# Mutating an antibody Fv against ribosomal protein L29

The target was the 50S ribosomal protein L29 from Bacillus.

Target sequence: MDEKTKELMKERINELKSELKQSVEEKEVVQSFINKQEGSIPTVVNDTLRRQIRKLTSNIKSIEASLKHYE

Starting Fv, numbered sequentially along each chain: VH: QVQLVESGGGLVKPGGSLRLSCVSSGFTVSGHRMSWVRQAPGGGLEWVANISLGGNKIYYVDSVKGRFTSSRDNTKNSLFLQLNSLRAEDTGIYYCTRLRTFDQNWGQGTLVTVSS VL: DVVLTQSPLSLPVILGQPASISCRSSQSLLLLNGPFFFNWFQQRPGQSPRRLIYKVSDRDSGVPERFSGSGSGTDFTLEISRVEAEDVGIYYCMQDLVSSLTFGQGTKVEIK

A model of the two together, with the target as the first chain:
């Protein structure tokens, strides 16, 4: 594998790591909001937040799987 | 709302120069790998250049190496592509884009025409 | 470098009928846990490209269910189950195993 390809691959790894960090941080923000609720929220809002948590969890696993390809 | 807007295209003779701009709103360009992609008339998409995540490294397709220079201006949240020593085969629409695993943003493109 | 070769390059279609586009990679894109770096893009006349499919088979946000992707190893397929008038345009496969973007040559889809 030539040097240009190695550098582009290293950069791709950095891009995926950045996406992973962003997804983890977003999930923490949403989870912190759920945990800190002072009262009931409407069912449709609660369901939306939980769907977002499931989506972010799935996204995180997907990015982690992609990163394992380069190990 | 995320938006990318390219500008700076035009008609130029072979050997001439143009400076393309891509202005970003809704996200900070310094936090993302950004790409230039071009398309010849009636042709396909061709990757031209990347500006790395930190902005320190810029990668080019071999056909433009030494002639094109990309840069980033964080104060304007903008990318630039300096096109030098233009050739007829550089004619096309130039897009800037941010592609992530789960979303995508493209500008509308700017037309570069290199003709005698 | 990876080369993506599309077939066909021109695809006349009939409204309401299925259509299929193939893409062959010069290198296997299989990963230990499945293919993650294979994408399909659509470009309607006069518009910017838009991604339809990522990770071989996952539809991007807002992409109709009539679009589906499949494949493994070096061979990948985009299918449109029932072609609509708005599906006219050029379709590209793309891989992003490295930071640069490698596109196929494009398949021009037009209504007969």

Every structure and binding effect described here was predicted by computer, not measured.

## 1. Heavy Y59G + light L97V

This mutant was expected to reduce affinity sharply, so the starting design remained the current lead. Heavy Tyr59 in CDR-H2 had packed against target Glu7, Leu8 and Glu11, whereas glycine made no lasting contact. Light Leu97 in CDR-L3 had engaged target Tyr70 through packing and a backbone hydrogen bond, but valine only grazed target Leu8. The pose also shifted. Lost packing probably hurt, although the two mutations could not be judged separately.

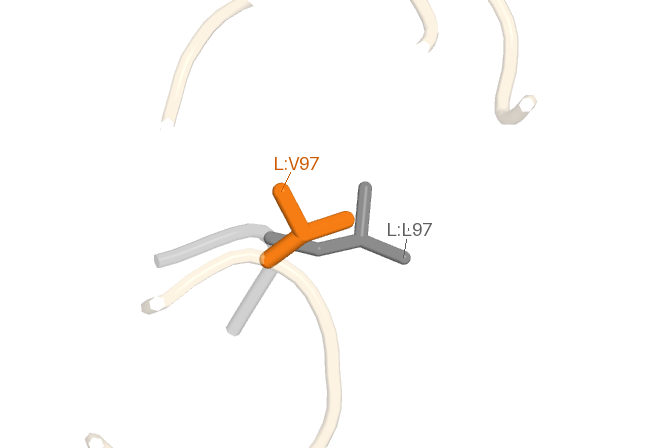
Light L97V, old binder overlaid on the new pose, with the old side chain gray, the new one orange and no target residue (otherwise blue) near enough to draw. These views use one predicted model apiece and draw its polar contacts as dashes; a bond that most other predictions lack is treated as absent in the text.

## 2. Heavy R100Q

The prediction was reduced affinity, and the mutation was dropped. Arg100 in CDR-H3 had hydrogen-bonded to target Gln22, while the shorter glutamine hardly reached target Glu19 or Gln22. Heavy Tyr59 gained a hydrogen bond to target Glu11, but the heavy Asp62 salt bridge to target Lys4 and the light Leu97 bond to target Tyr70 disappeared. These scattered changes did not single out a cause.

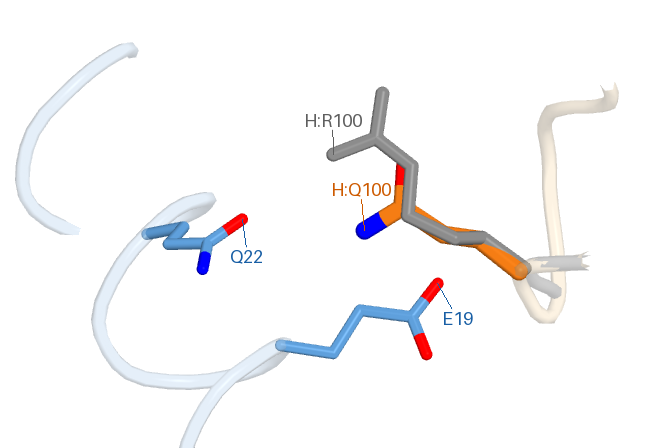
Heavy R100Q with target Glu19 and Gln22.

## 3. Light V98P

Expected to enhance affinity, this mutant became the current lead. Val98 in CDR-L3 had rested on target Leu8 and Met9; proline lay against target Glu11, Arg12 and Glu15 instead. In CDR-L1, light Leu30 gained a backbone hydrogen bond to target His69 and light Leu31 packed on target Met1, although heavy Asp62 lost its salt bridge. Proline restricts the backbone, and may have favored a loop shape that seated the light chain better.

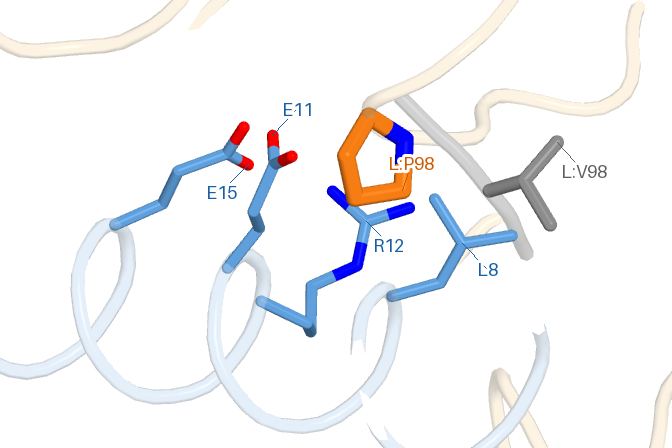
Light V98P, old binder overlaid on the new pose, with target Leu8, Glu11, Arg12 and Glu15.

## 4. Light F36Y

Predicted affinity was about the same, and the current lead stayed. Phe36 in CDR-L1 had packed on target Ser66 and His69, but tyrosine kept no consistent contact. Light Leu30 and Leu31 lost their backbone bonds to target His69, while light Pro35 moved onto target His69 and Tyr70. The loop seemed to trade one set of contacts for another.

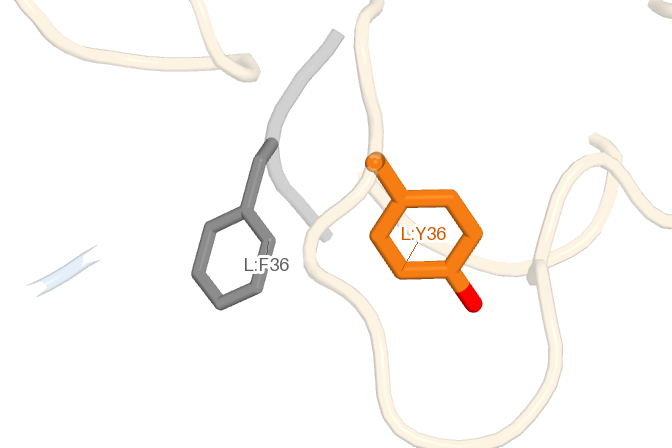
Light F36Y, old binder overlaid on the new pose, with no target residue near enough to draw.

## 5. Heavy F102H

This mutation was expected to leave affinity unchanged and was not kept. Phe102 in CDR-H3 had packed on target Asn59, Ser62 and Ile63. Histidine retained the packing on Asn59 and Ile63 and the backbone bond to target Glu19, adding hydrogen bonds to Asn59. This partly polar patch apparently accepted either ring, perhaps because the new bonds only replaced those made with water.

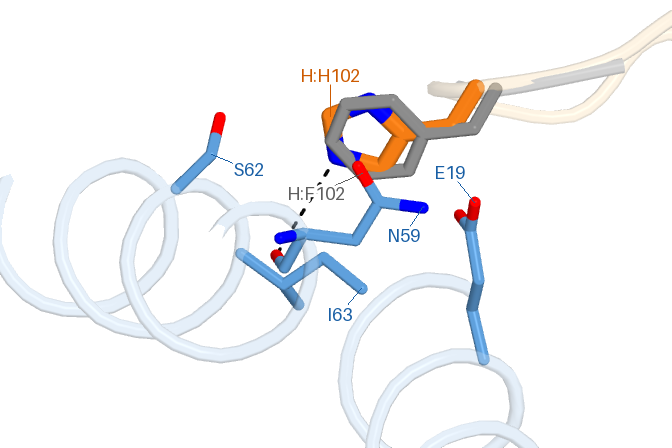
Heavy F102H with target Glu19, Asn59, Ser62 and Ile63.

## 6. Heavy G31P + L53I

The pair had no clear effect on predicted affinity and was set aside. In CDR-H1, Pro31 preserved the glycine's backbone hydrogen bond to target Gln22, on which heavy Ser30 now packed. In CDR-H2, Ile53 touched target Glu15, where leucine had touched target Asn14 and Ser18. The packing had largely relocated along the same helix.

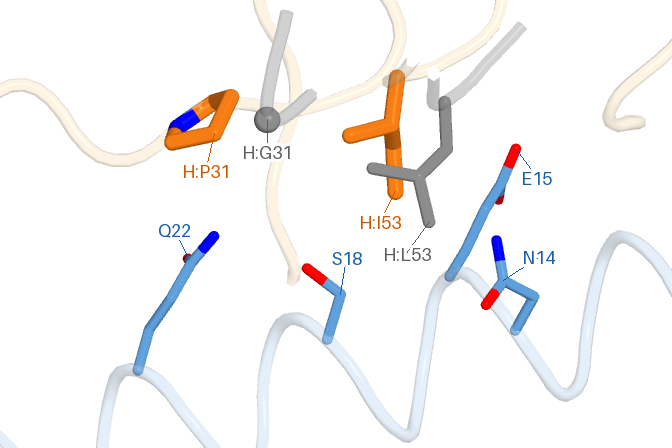
Heavy G31P + L53I with target Asn14, Glu15, Ser18 and Gln22.

## 7. Heavy R33K

Affinity was expected to hold steady, and the current lead kept arginine. Arg33 in CDR-H1 had packed on target Glu15 and formed a salt bridge with it. Lysine lost both interactions yet remained near the like-charged target Arg12. Light Pro98 also shifted from target Glu15 to Leu8. The contacts did not explain why these losses cost so little.

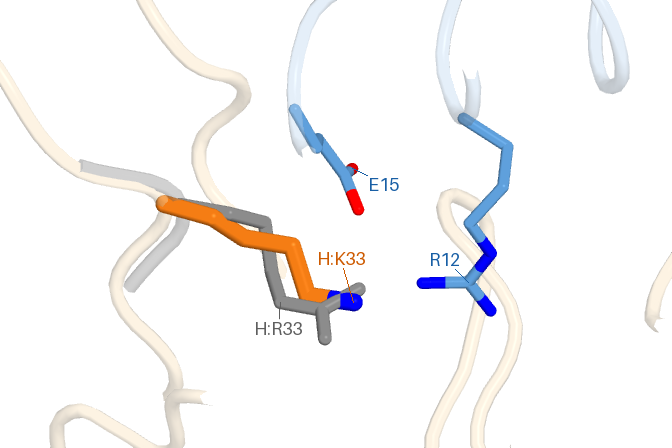
Heavy R33K with target Arg12 and Glu15.

## 8. Light F36I

No real change in affinity was predicted, so isoleucine was not adopted. Like tyrosine, it gave up the phenylalanine's contacts with target Ser66 and His69, and light Pro35 took them over. Light Leu30 and Leu31 again lost their bonds to target His69. Both substitutions suggested that CDR-L1 could compensate for losing Phe36.

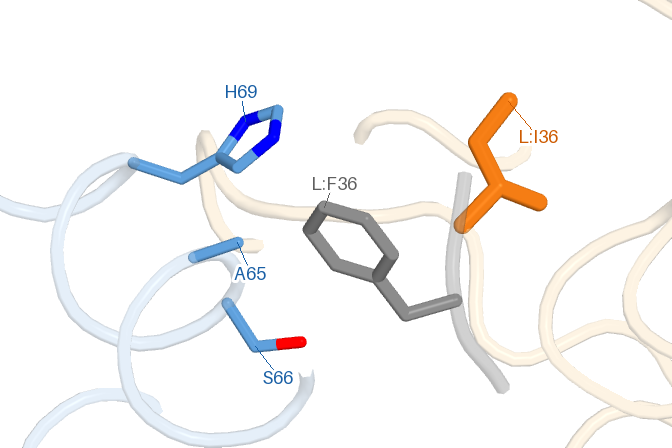
Light F36I with target Ala65, Ser66 and His69.

## 9. Heavy R100L

This mutant was expected to match the current lead in affinity and did not replace it. Leucine exchanged the arginine's hydrogen bond to target Gln22 for packing on target Glu19, and heavy Gly31 gained a backbone bond to target Ser18. In this background, neither the positive charge nor the Gln22 bond appeared essential.

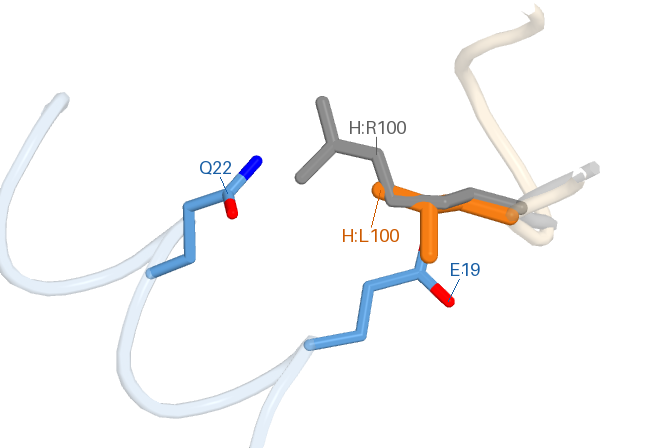
Heavy R100L with target Glu19 and Gln22.

## 10. Light L31I

The modelled affinity was essentially unaltered, and leucine stayed. Ile31 in CDR-L1 kept the backbone hydrogen bond to target His69 but lost the leucine's packing on target Met1 and Met9. Heavy Gly31 again bonded to target Ser18. The methionine contacts were probably minor or easily offset.

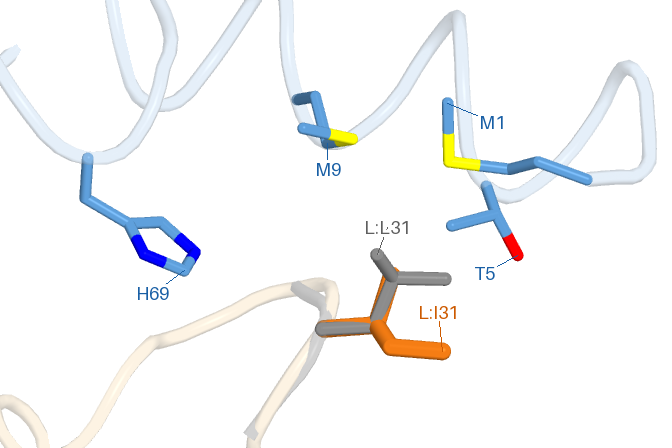
Light L31I with target Met1, Thr5, Met9 and His69.

## 11. Light L32W

Tryptophan was expected to neither enhance nor reduce affinity and was not carried forward. Leu32 in CDR-L1 had packed on target Leu8 and Met9, with a backbone bond to target Tyr70. The larger ring kept that packing and reached target Thr5, but the bond vanished, as did the one from light Asn33 to target Arg12. Extra surface may have balanced the lost polar contacts.

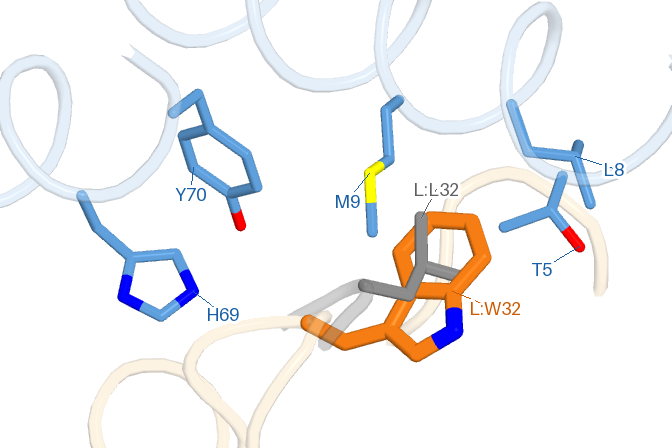
Light L32W with target Thr5, Leu8, Met9, His69 and Tyr70.

## 12. Heavy Y59L + light L32F

A large reduction in affinity was expected, and the pair was rejected. Heavy Tyr59 had packed on and hydrogen-bonded to target Glu11; leucine, which has no hydroxyl, touched target Leu8 instead. Light Phe32 packed on target Met1, Met9 and Tyr70, giving up the leucine's Leu8 contact and Tyr70 bond. Since light position 32 had tolerated tryptophan and both severe losses involved heavy Tyr59, removing the tyrosine was the likelier cause, though it was never tested alone.

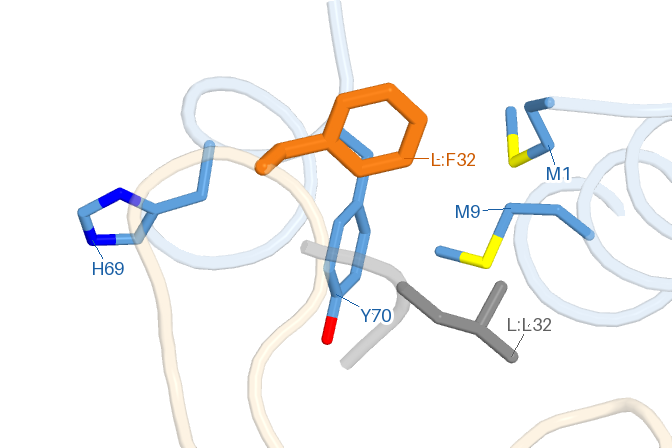
Light L32F, old binder overlaid on the new pose, with target Met1, Met9, His69 and Tyr70.

## 13. Heavy G31R + H32N

Together these mutations were expected to enhance affinity, and both joined light V98P in the current lead. In CDR-H1, Gly31 had offered a backbone bond to target Gln22. Arginine kept it, packed on that residue, and added a backbone bond to target Ser18 and a salt bridge to target Glu25. Heavy Asn32 hydrogen-bonded to target Gln22, which histidine had only brushed. This polar network plausibly outweighed new like-charge encounters, including heavy Arg31 near target Lys21, but neither mutation could be credited alone.

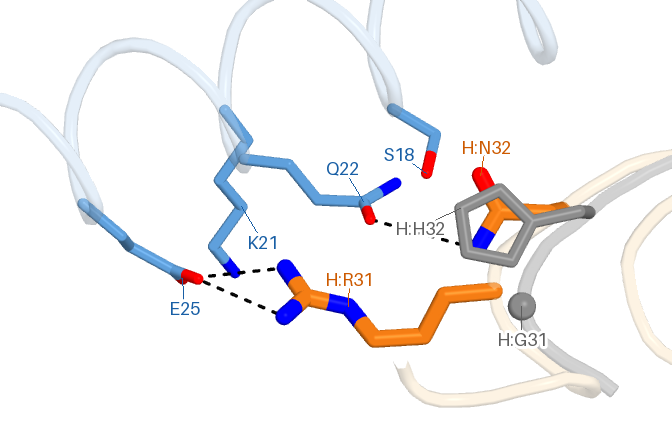
Heavy G31R + H32N with target Ser18, Lys21, Gln22 and Glu25.

## 14. Heavy R100Q + F102H

Predicted affinity stayed level with the current lead, which was retained. Heavy Gln100 kept the arginine's packing on target Glu19 but lost its bond to target Gln22. Heavy His102 hydrogen-bonded to target Asn59 and Ser62, where phenylalanine had only packed. The earlier penalty for R100Q did not show here, possibly because CDR-H1 now engaged target Gln22 more fully.

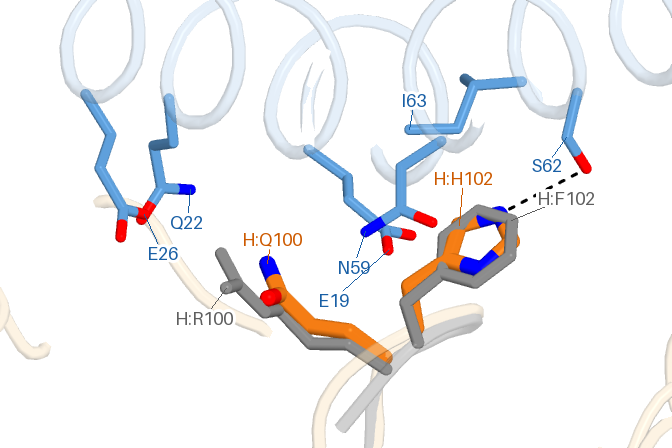
Heavy R100Q + F102H with target Glu19, Gln22, Asn59, Ser62 and Ile63.

## 15. Light F37Y

The added hydroxyl was expected to make little difference to affinity and was left out. Phe37 in CDR-L1 had packed on target Arg12 and Leu16; tyrosine kept only Arg12 and found no hydrogen-bond partner. Heavy Arg100 also lost its bond to target Gln22, again suggesting that this bond was dispensable.

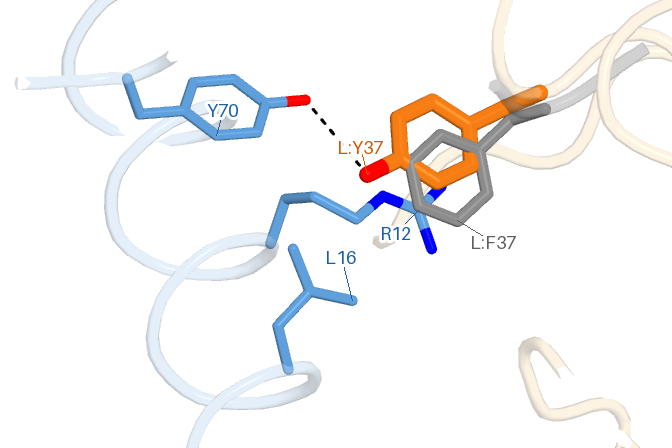
Light F37Y with target Arg12, Leu16 and Tyr70.

## 16. Heavy T101L

With no appreciable shift in predicted affinity, threonine was kept. Thr101 in CDR-H3 had hydrogen-bonded to target Glu19 through both backbone and side chain. Leucine preserved only the backbone bond, so the hydroxyl seemed to contribute little.

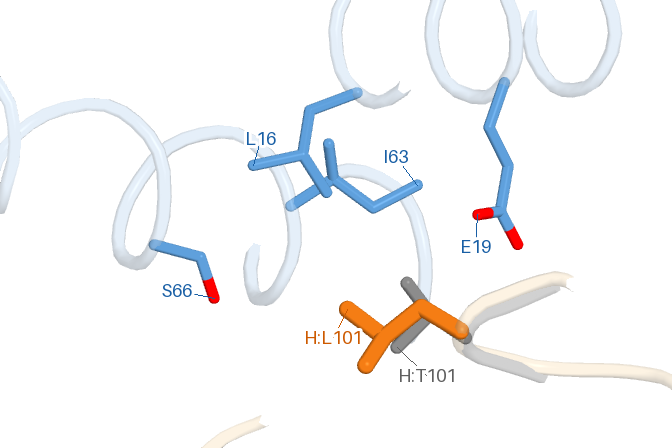
Heavy T101L with target Leu16, Glu19, Ile63 and Ser66.

## 17. Heavy R100Q + light F37Y

This combination was expected to leave affinity much as it was, and the current lead stood. Heavy Gln100 again lost the bond to target Gln22 while packing on target Glu19, and light Tyr37 held target Arg12 but not Leu16. Heavy Arg31 no longer sat near target Lys21, nor heavy Asp103 near target Glu19, so eased repulsion may have offset the losses.

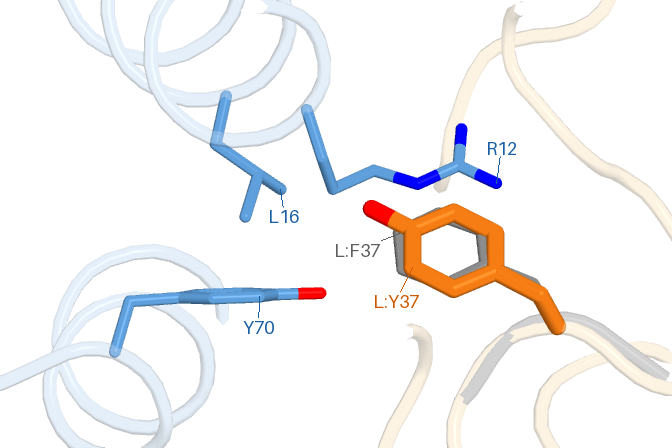
Light F37Y with target Arg12, Leu16 and Tyr70.

## What the predictions favored against L29

The best design carried light V98P and heavy G31R + H32N. It had a confidently modelled interface and was expected to enhance affinity over the starting Fv.

Final sequence: VH: QVQLVESGGGLVKPGGSLRLSCVSSGFTVSRNRMSWVRQAPGGGLEWVANISLGGNKIYYVDSVKGRFTSSRDNTKNSLFLQLNSLRAEDTGIYYCTRLRTFDQNWGQGTLVTVSS VL: DVVLTQSPLSLPVILGQPASISCRSSQSLLLLNGPFFFNWFQQRPGQSPRRLIYKVSDRDSGVPERFSGSGSGTDFTLEISRVEAEDVGIYYCMQDLPSSLTFGQGTKVEIK

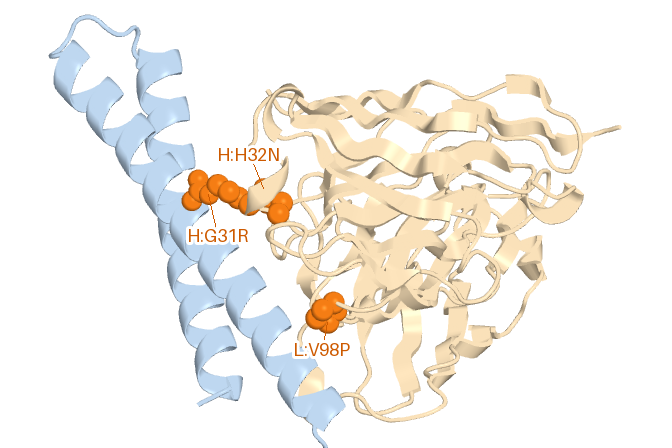
The final complex, target pale blue and binder pale orange, with side chains that differ from the start as orange spheres.

The predictions favored proline at light 98, against target Glu11, Arg12 and Glu15. They also favored arginine and asparagine together at heavy 31 and 32, giving polar partners to target Ser18, Gln22 and Glu25. Tyrosine at heavy 59, whose ring and hydroxyl both met target Glu11, looked worth preserving.

Elsewhere the requirements appeared looser. Heavy 102 accepted either tested ring against target Asn59 and Ile63, and heavy 101 needed only its backbone to bond to target Glu19. CDR-L1 covered target Leu8, Met9, Arg12, His69 and Tyr70 with mostly hydrophobic side chains and backbone bonds, but further bulk or hydroxyls brought no predicted gain.

The main thing to avoid was replacing heavy Tyr59 with a smaller, nonaromatic residue, although that evidence came only from double mutants. Glutamine at heavy 100 also warranted caution, since it reduced predicted affinity in the starting design and offered no advantage later.